Designing a minibinder against a DUF2019 domain-containing protein

The starting design was a 66-residue minibinder that laid its strands and loops against a mostly helical site on a DUF2019 domain-containing protein from Hyphomicrobiales.

Target: MIFRKIRLDAMPVDQLVGRFAAITAAQDDALLGHELTKFNRLFDRMMEVSNELKGRPGDQRRALMALYHHPNMQAQLQAAKLTLAVAPDEARKKIEAIASSRWLPQSGDAGMCLINLDRGIFKPT

Starting design: MNKITEIGDIYFYPFASKDGEEVLLGYNKYTQRFFKVEDIEEIEEINLSEEDKEKLRKLLEEFLKQ

Co-folded model of the target and the binder:
């Protein structure tokens, strides 16, 4: 599934969260298929949704925390990463849980994220 | 075995597709984006020092031997 660039400013927050979940599930499929150009394009689409939520009054990125229990591990991981700035304790605990899990590649990605966070390489804003 | 090797700003590790085919994935620490390295020639295009490119050549050669 390919997500083209669309206008997000008209979407309610709950639809933005649903779109985020759909994009991140497609990232998982792309990664398992070694379709890395598609994965990176989907990463751009994901960041556009996150940035739209960030720009809404009161910073609406905390709405992504609803995805911490989503059935797709990529959705959980990306939601946790993108809530680090607005819910640092909850997001870190979620990333730690994923890093300790058996789900590949998300457990490895989460472990690398924690190392970079602790080293100051990754600075959530 | 999913051993992670750090070279410069990039983590490298073997990753199997749903069909069982393995590739060597690169993961950029700063952008959190993935790419794959399938051939020695591709290494020249990667943003790494010449010293780090040599480390990557050795890693890829070992990976391809299996």
């Amino acid at each position: 599934m390919i997500f083209r660039k669309i206008r997000l400013d008209a979407m309610p927050v709950d639809q933005l969260v649903g779109r985020f979940a759909a994009i991140t599930a497609a990232q998982d499929d792309a990664l398992l298929g070694h379709e890395l150009t598609k994965f990176n394009r989907l990463f751009d689409r994901m960041m556009e949704v996150s940035n739209e939520l960030k720009g809404r009054p009161g910073d609406q990125r905390r709405a992504l925390m609803a995805l911490y229990h989503h059935p797709n591990m990529q959705a959980q991981l990306q939601a946790a990463k993108l809530t680090l700035a607005v819910a640092p304790d909850e997001a870190r605990k979620k990333i730690e849980a994923i890093a300790s899990s058996r789900w590949l590649p998300q457990s490895g990605d989460a472990g690398m994220c924690l190392i970079n966070l602790d080293r100051g390489i990754f600075k959530p804003t | 075995m999913n051993k992670i090797t750090e070279i410069g700003d990039i983590y490298f590790y073997p990753f199997a597709s749903k069909d069982g085919e393995e590739v060597l994935l690169g993961y950029n620490k700063y952008t959190q984006r993935f790419f794959k390295v399938e051939d020695i020639e591709e290494i020249e295009e990667i943003n790494l020092s010449e010293e780090d490119k040599e480390k990557l050549r050795k890693l890829l050669e070992e990976f391809l031997k299996q």

The binder's second strand ran from Tyr11 and Tyr13, against target Met112, to Phe15 and Ser17, beside the target's His34 loop. Its fourth strand set Gln32, Arg33 and Phe34 along the helix bearing target Phe39, Asn40, Phe43 and Asp44. All structures and binding outcomes here were computed, with nothing measured. Mutations refer to the binder, and each variant was built on and compared with the baseline, the best design up to that point.

1. Lys18Met+Arg33Phe made the modelled interaction much weaker. Arg33 had formed a salt bridge with target Asp44 and a hydrogen bond to the backbone of target Asn40, neither of which a phenyl ring can supply. Lys18 had bonded to target Leu32 through its backbone alone. The variant could not be placed reliably, so the loss of arginine's polar contacts is only a plausible cause.

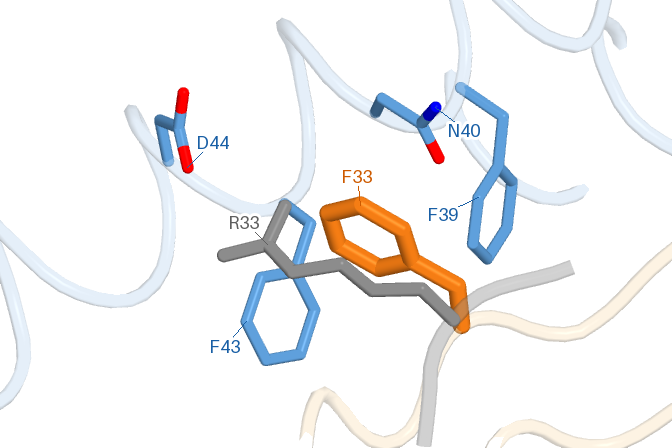
Arg33Phe near target Phe39, Asn40, Phe43 and Asp44, with the old side chain in gray, the new one in orange and target residues in blue. Dashes in these pictures mark polar contacts in a single prediction; the text follows the consensus of the predictions, so the two can differ.

2. With Phe15Tyr+Gln32Lys, the modelled interaction weakened. Phe15 had nestled among target Leu31, Leu32, His34 and Pro105, while Gln32 had hydrogen-bonded to target Lys81. Lysine at 32 would face another positive charge, although the predicted arrangement was too uncertain to confirm this.

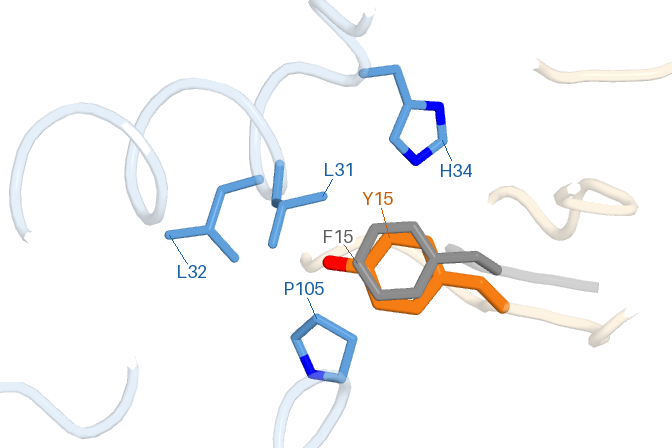
Phe15Tyr with target Leu31, Leu32, His34 and Pro105.

3. Leu25Ile+Arg33Leu also gave a weaker modelled interaction. Leu25 had rested against target Leu36 in the third strand, and isoleucine kept its greasy character in a different shape. Leucine at 33 gave up the charge that paired with target Asp44. No dependable complex emerged to show which mattered.

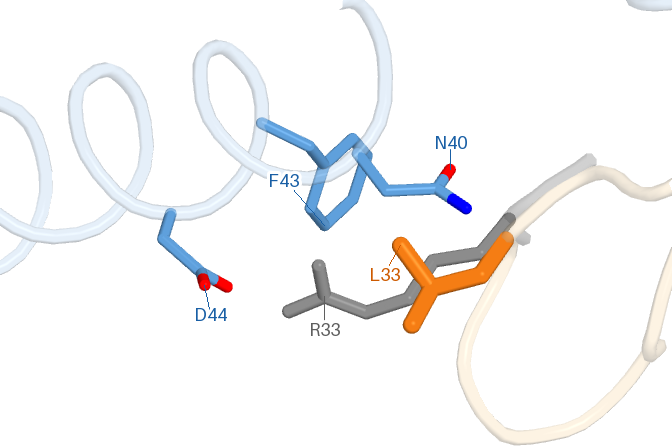
Arg33Leu beside target Asn40, Phe43 and Asp44.

4. Lys29His+Gln32Asp weakened the modelled interaction. From its loop, Lys29 had leaned on target Ile121 and made a backbone hydrogen bond to target Asn116. Aspartate at 32 might seem a good partner for target Lys81, but it is shorter than glutamine and less suited to neighbouring target Phe43. The new contacts remained unresolved.

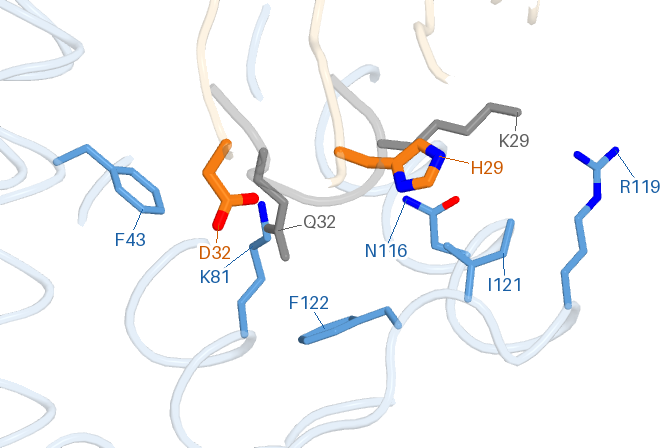
Lys29His+Gln32Asp among target Phe43, Lys81, Asn116, Arg119, Ile121 and Phe122.

5. For Lys29Thr+Lys36Ser, the modelled interaction came out weaker. The lysines had touched target Ile121 and Leu36, respectively. Lysine's long hydrocarbon stem can cover such residues, and shorter side chains may have left them exposed, though the binder's position was uncertain.

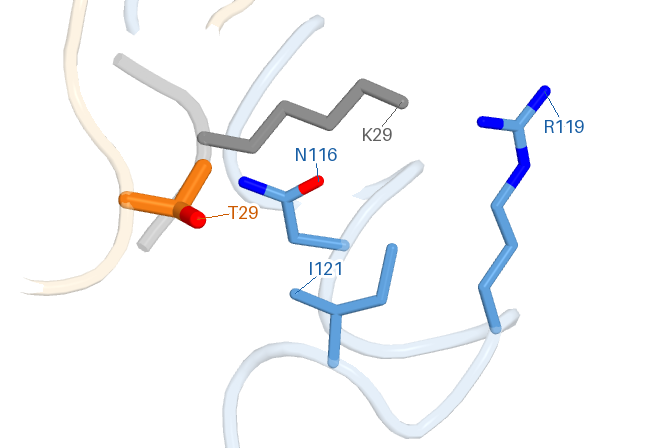
Lys29Thr near target Asn116, Arg119 and Ile121.

6. Phe15Ile+Arg33Ser left the modelled interaction much weaker. Isoleucine put a branched side chain where a ring had met target Leu31 and Pro105, and serine was too short and uncharged to replace arginine opposite target Asp44. With no trustworthy binding arrangement, their effects could not be separated.

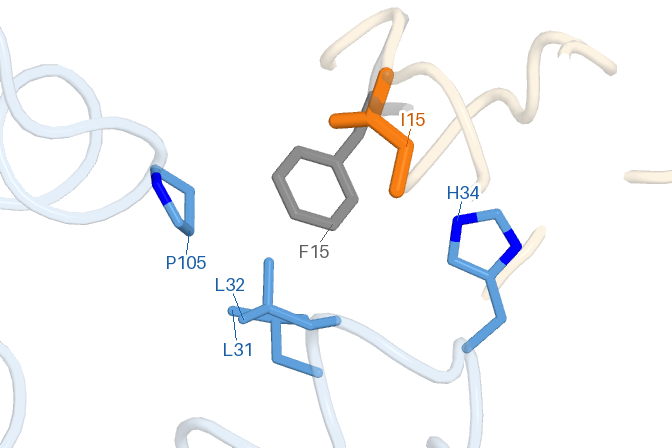
Phe15Ile, laid onto the baseline's pose, with target Leu31, Leu32, His34 and Pro105.

7. The modelled interaction got weaker with Tyr11Asp+Glu22Met. Tyr11 had covered target Met112 and hydrogen-bonded to target Asn116, whereas Glu22 had no consistent partner. Trading a broad ring for a small acid probably cost useful surface, but the complex was too poorly defined to check. The starting design remained the baseline.

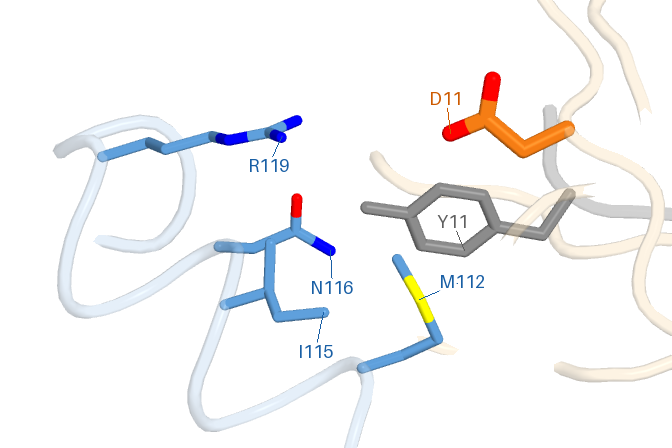
Tyr11Asp beside target Met112, Ile115, Asn116 and Arg119.

8. Glu22Lys+Phe34Lys made the modelled interaction much stronger. Lys34 kept phenylalanine's contacts with target Leu31, Leu36 and Phe39 and its backbone hydrogen bond to target Asn40, while adding a salt bridge to target Asp109. A greasy stem with a charged tip appeared to suit this mixed pocket. Binder Tyr11 also gained a hydrogen bond to target Arg119. Position 22 still had no regular partner, though its contribution was not isolated. Both mutations entered the baseline.

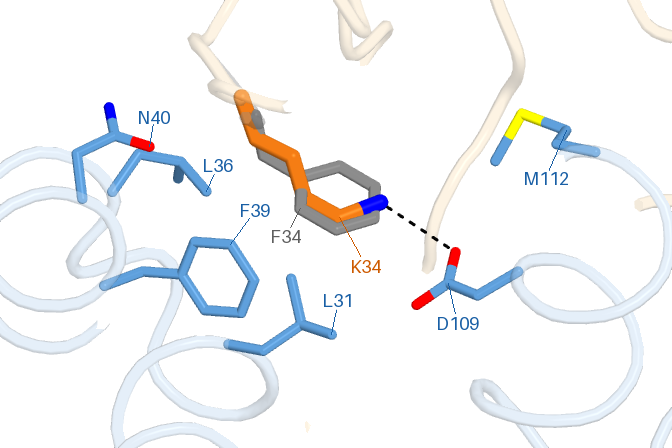
Phe34Lys among target Leu31, Leu36, Phe39, Asn40, Asp109 and Met112.

9. Thr31Ile+Gln32Met sharply weakened the modelled interaction. Thr31 had only grazed target Phe43, while Gln32 had lain against it and bonded to target Lys81. Greasier side chains might suit that ring, but methionine is a poor substitute for glutamine's hydrogen-bonding amide. The prediction did not settle on a reliable complex.

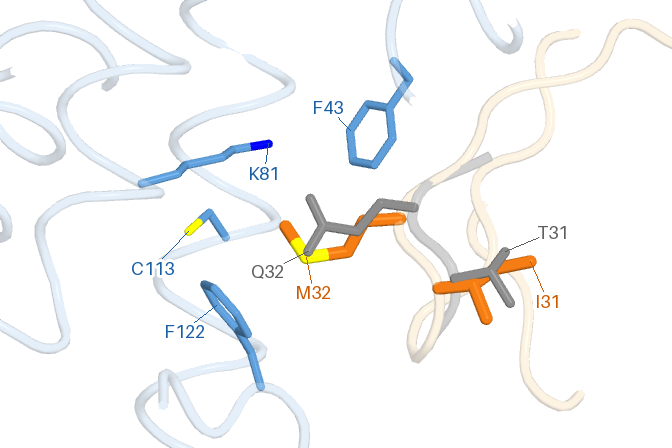
Thr31Ile+Gln32Met near target Phe43, Lys81, Cys113 and Phe122.

10. Val23Ala+Lys34Arg left the modelled interaction essentially unchanged. Arg34 preserved the salt bridge to target Asp109 and the contacts with target Phe39 and Asn40, but lost those with target Leu31 and Leu36. Ala23 only brushed target His34, and binder Tyr13 left target Met112. Keeping the charge pair may have mattered more than these losses. Neither mutation was kept.

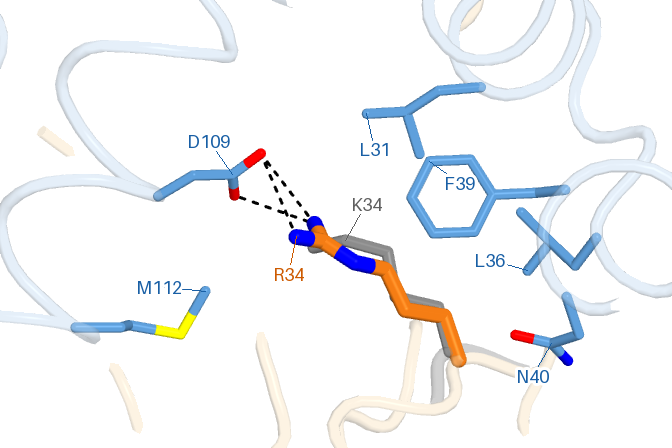
Lys34Arg with target Leu31, Leu36, Phe39, Asn40, Asp109 and Met112.

11. Phe15Tyr+Lys34Phe produced a much weaker modelled interaction. The restored ring at 34 reached target Met112 but could not form the salt bridge to target Asp109. Tyr15 held only target Pro105 of its former neighbours, and binder Gln32 lost its bond to target Lys81. New contacts from binder Tyr13 and Lys36 apparently did not compensate.

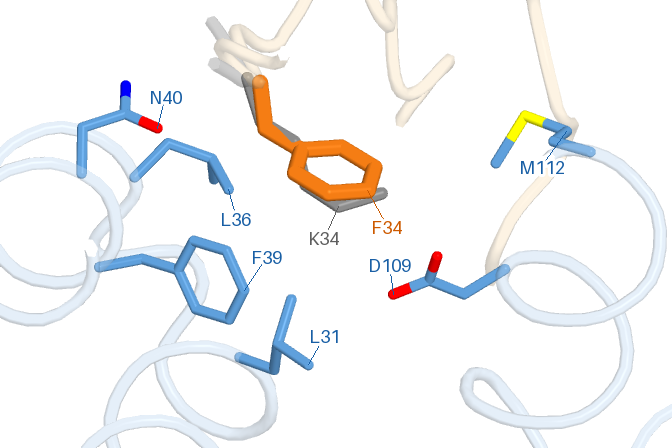
Lys34Phe amid target Leu31, Leu36, Phe39, Asn40, Asp109 and Met112.

12. With Lys29Arg+Arg33Glu, the modelled interaction became far weaker. Arg29 kept a positive charge near target Arg119, while Glu33 put a negative one where arginine had paired with target Asp44. Repulsion is a reasonable suspicion, although the variant's placement was unreliable.

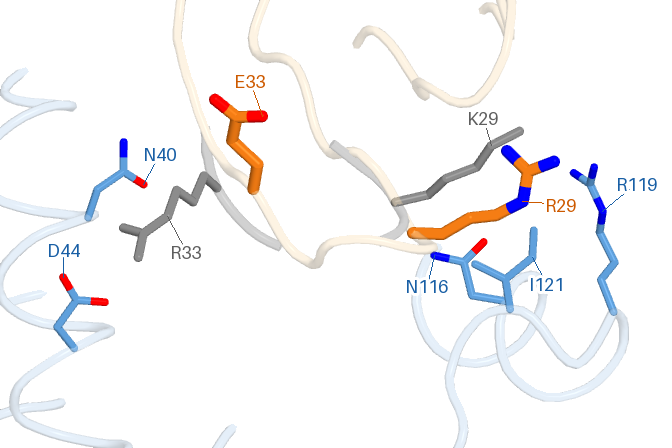
Lys29Arg+Arg33Glu, laid onto the baseline's pose, with target Asn40, Asp44, Asn116, Arg119 and Ile121.

13. Phe15Tyr+Glu21Ser made no appreciable difference to the modelled interaction. Tyr15 lost target Leu32 but stayed against target Leu31, His34 and Pro105, and hydrogen-bonded to the backbone of Leu31. Ser21 touched target His34 more lightly than glutamate had. Tyrosine could evidently fit here, which suggests that losing Lys34 was the main problem in variant 11. The baseline stood.

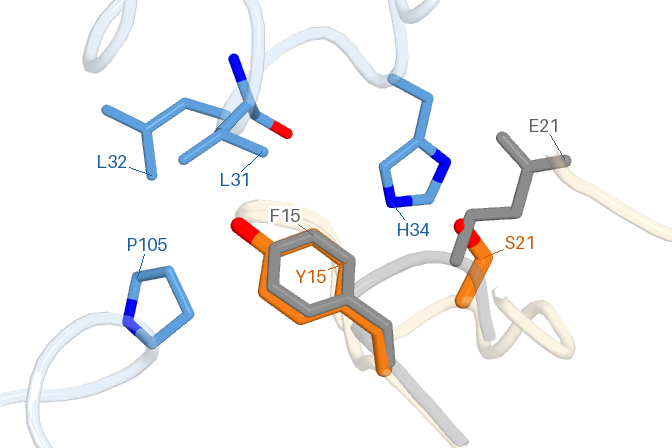
Phe15Tyr+Glu21Ser beside target Leu31, Leu32, His34 and Pro105.

14. Phe15Leu+Asp19Lys greatly strengthened the modelled interaction. Leu15 gave up target Leu32, retained target Leu31, His34 and Pro105, and added a backbone hydrogen bond to His34. Binder Lys36 bonded to the backbone of that histidine, and binder Tyr13 to target Asp109, while binder Tyr27 left target Met112. The smaller leucine may have let the strands settle more snugly. Position 19 lacked a stable partner before and after, but an indirect contribution remained possible. Both mutations were carried forward.

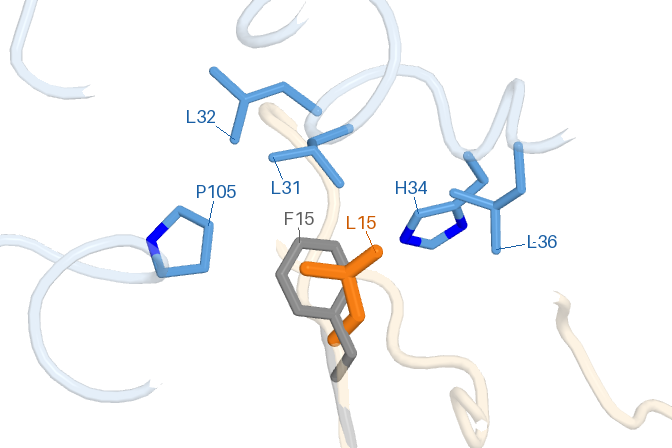
Phe15Leu with target Leu31, Leu32, His34, Leu36 and Pro105.

15. Leu15Phe+Lys34Phe, restoring both original rings, made the modelled interaction much weaker. The rings found nonpolar partners, including target Leu104 for Phe15 and target Met112 for Phe34. However, both positions lost their backbone hydrogen bonds, and target Asp109 lost its polar links to binder positions 13 and 34. The lysines at 19 and 22 were not enough to preserve the gains.

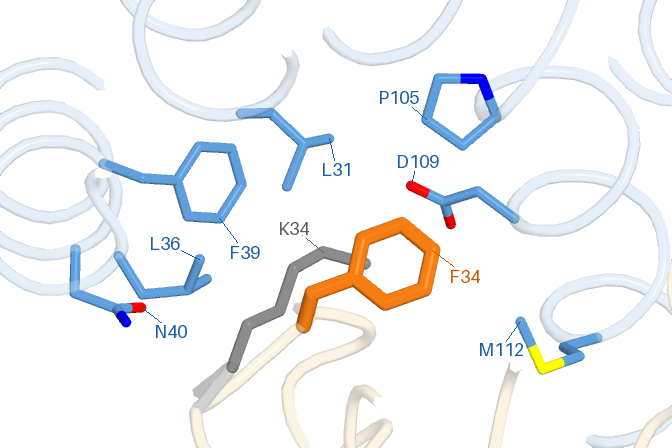
Lys34Phe near target Leu31, Leu36, Phe39, Asn40, Pro105, Asp109 and Met112.

16. The modelled interaction weakened greatly with Thr5Val+Tyr13Phe. Phe13 touched target Pro105 and Met112 but lacked the hydroxyl that had bonded to target Asp109. Binder Leu15 and Ser17 also lost their backbone hydrogen bonds to target His34. Since neither residue at 5 engaged the target consistently, the hydroxyl was the likelier cause, perhaps because it had helped align the strand.

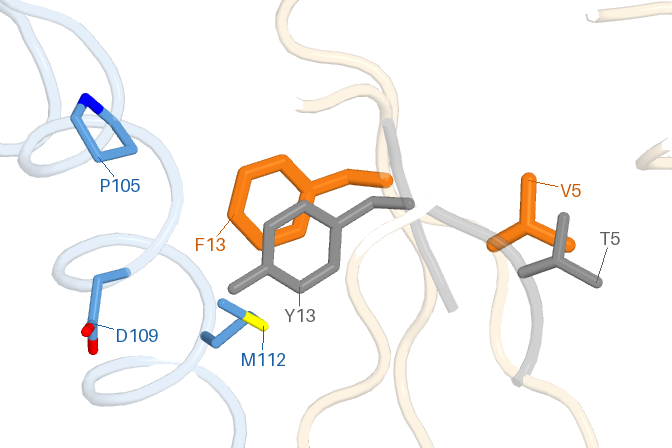
Thr5Val+Tyr13Phe with target Pro105, Asp109 and Met112.

17. Lys22Gln+Lys34Ile yielded a far weaker modelled interaction. Position 22 just skimmed target His34 either way. Ile34 touched target Leu36 and Phe39 and kept the backbone bond to target Asn40, but the salt bridge to target Asp109 disappeared, as did binder Tyr13's bond to it. As with phenylalanine, nonpolar contact seemed a poor exchange for the charge.

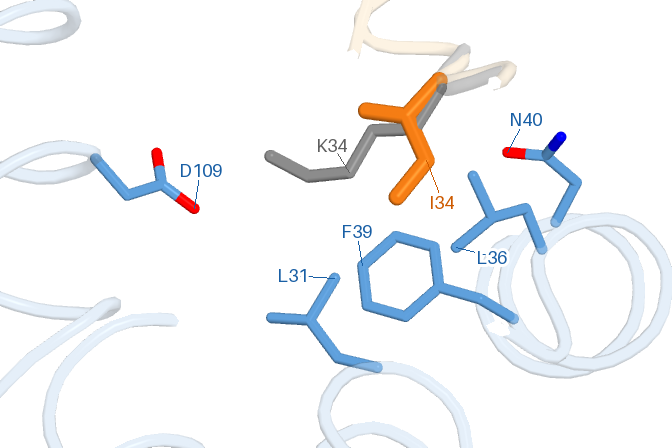
Lys34Ile beside target Leu31, Leu36, Phe39, Asn40 and Asp109.

18. Val23Leu+Lys29Asp made the modelled interaction much weaker. Leu23 stayed against target His34. Asp29 removed the like-charge pairing with target Arg119 but formed no salt bridge, and it touched target Asn116 in place of Ile121. Binder Gln32 lost its bond to target Lys81. These shifts may have contributed, but they do not clearly explain so large a drop.

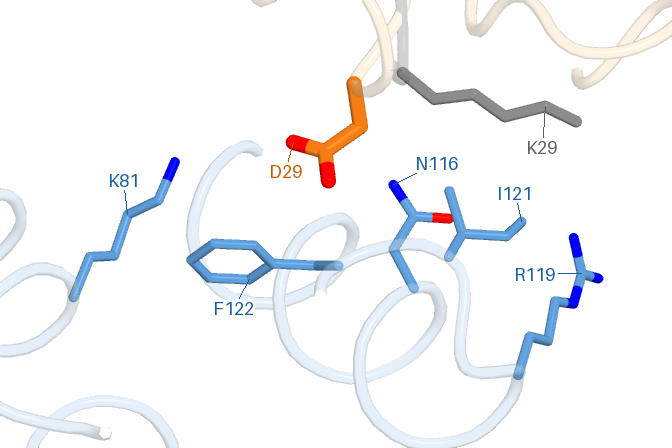
Lys29Asp among target Lys81, Asn116, Arg119, Ile121 and Phe122.

The best design overall was variant 14, carrying Phe15Leu+Asp19Lys+Glu22Lys+Phe34Lys. Its interface was predicted with confidence, and its modelled interaction was much stronger than the starting design's.

Final design: MNKITEIGDIYFYPLASKKGEKVLLGYNKYTQRKFKVEDIEEIEEINLSEEDKEKLRKLLEEFLKQ

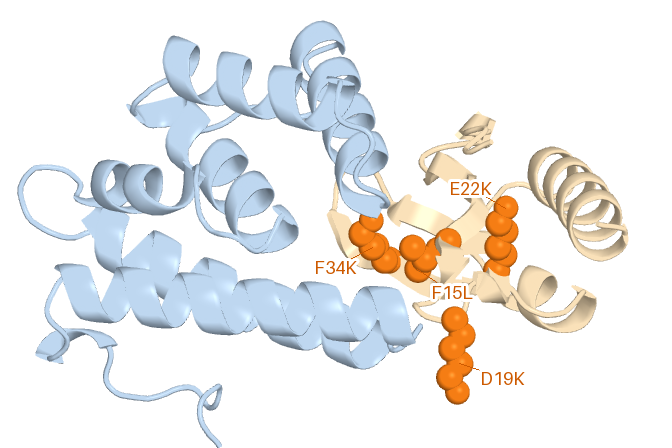
The final complex, with the target in pale blue, the binder in pale orange and side chains that differ from the start as orange spheres.

The predictions favored, most clearly, a binder that satisfies target Asp109. That meant a long, positively charged side chain at binder position 34, lysine or arginine, able to lie against target Phe39 as well, together with tyrosine's hydroxyl at 13. At 15, the best design used leucine against target Leu31 and Pro105, with binder positions 15, 17 and 36 hydrogen-bonded to target His34.

Around that core, the models favored keeping Arg33 opposite target Asp44, Gln32's amide by target Lys81, Tyr11's ring over target Met112, and Lys29 against target Ile121 despite the nearby positive charge. Because mutations came in pairs, these preferences are inferences. The changes to avoid, on this computed evidence, were purely nonpolar side chains at 13, 32, 33 or 34, and acids at 11, 29, 32 or 33.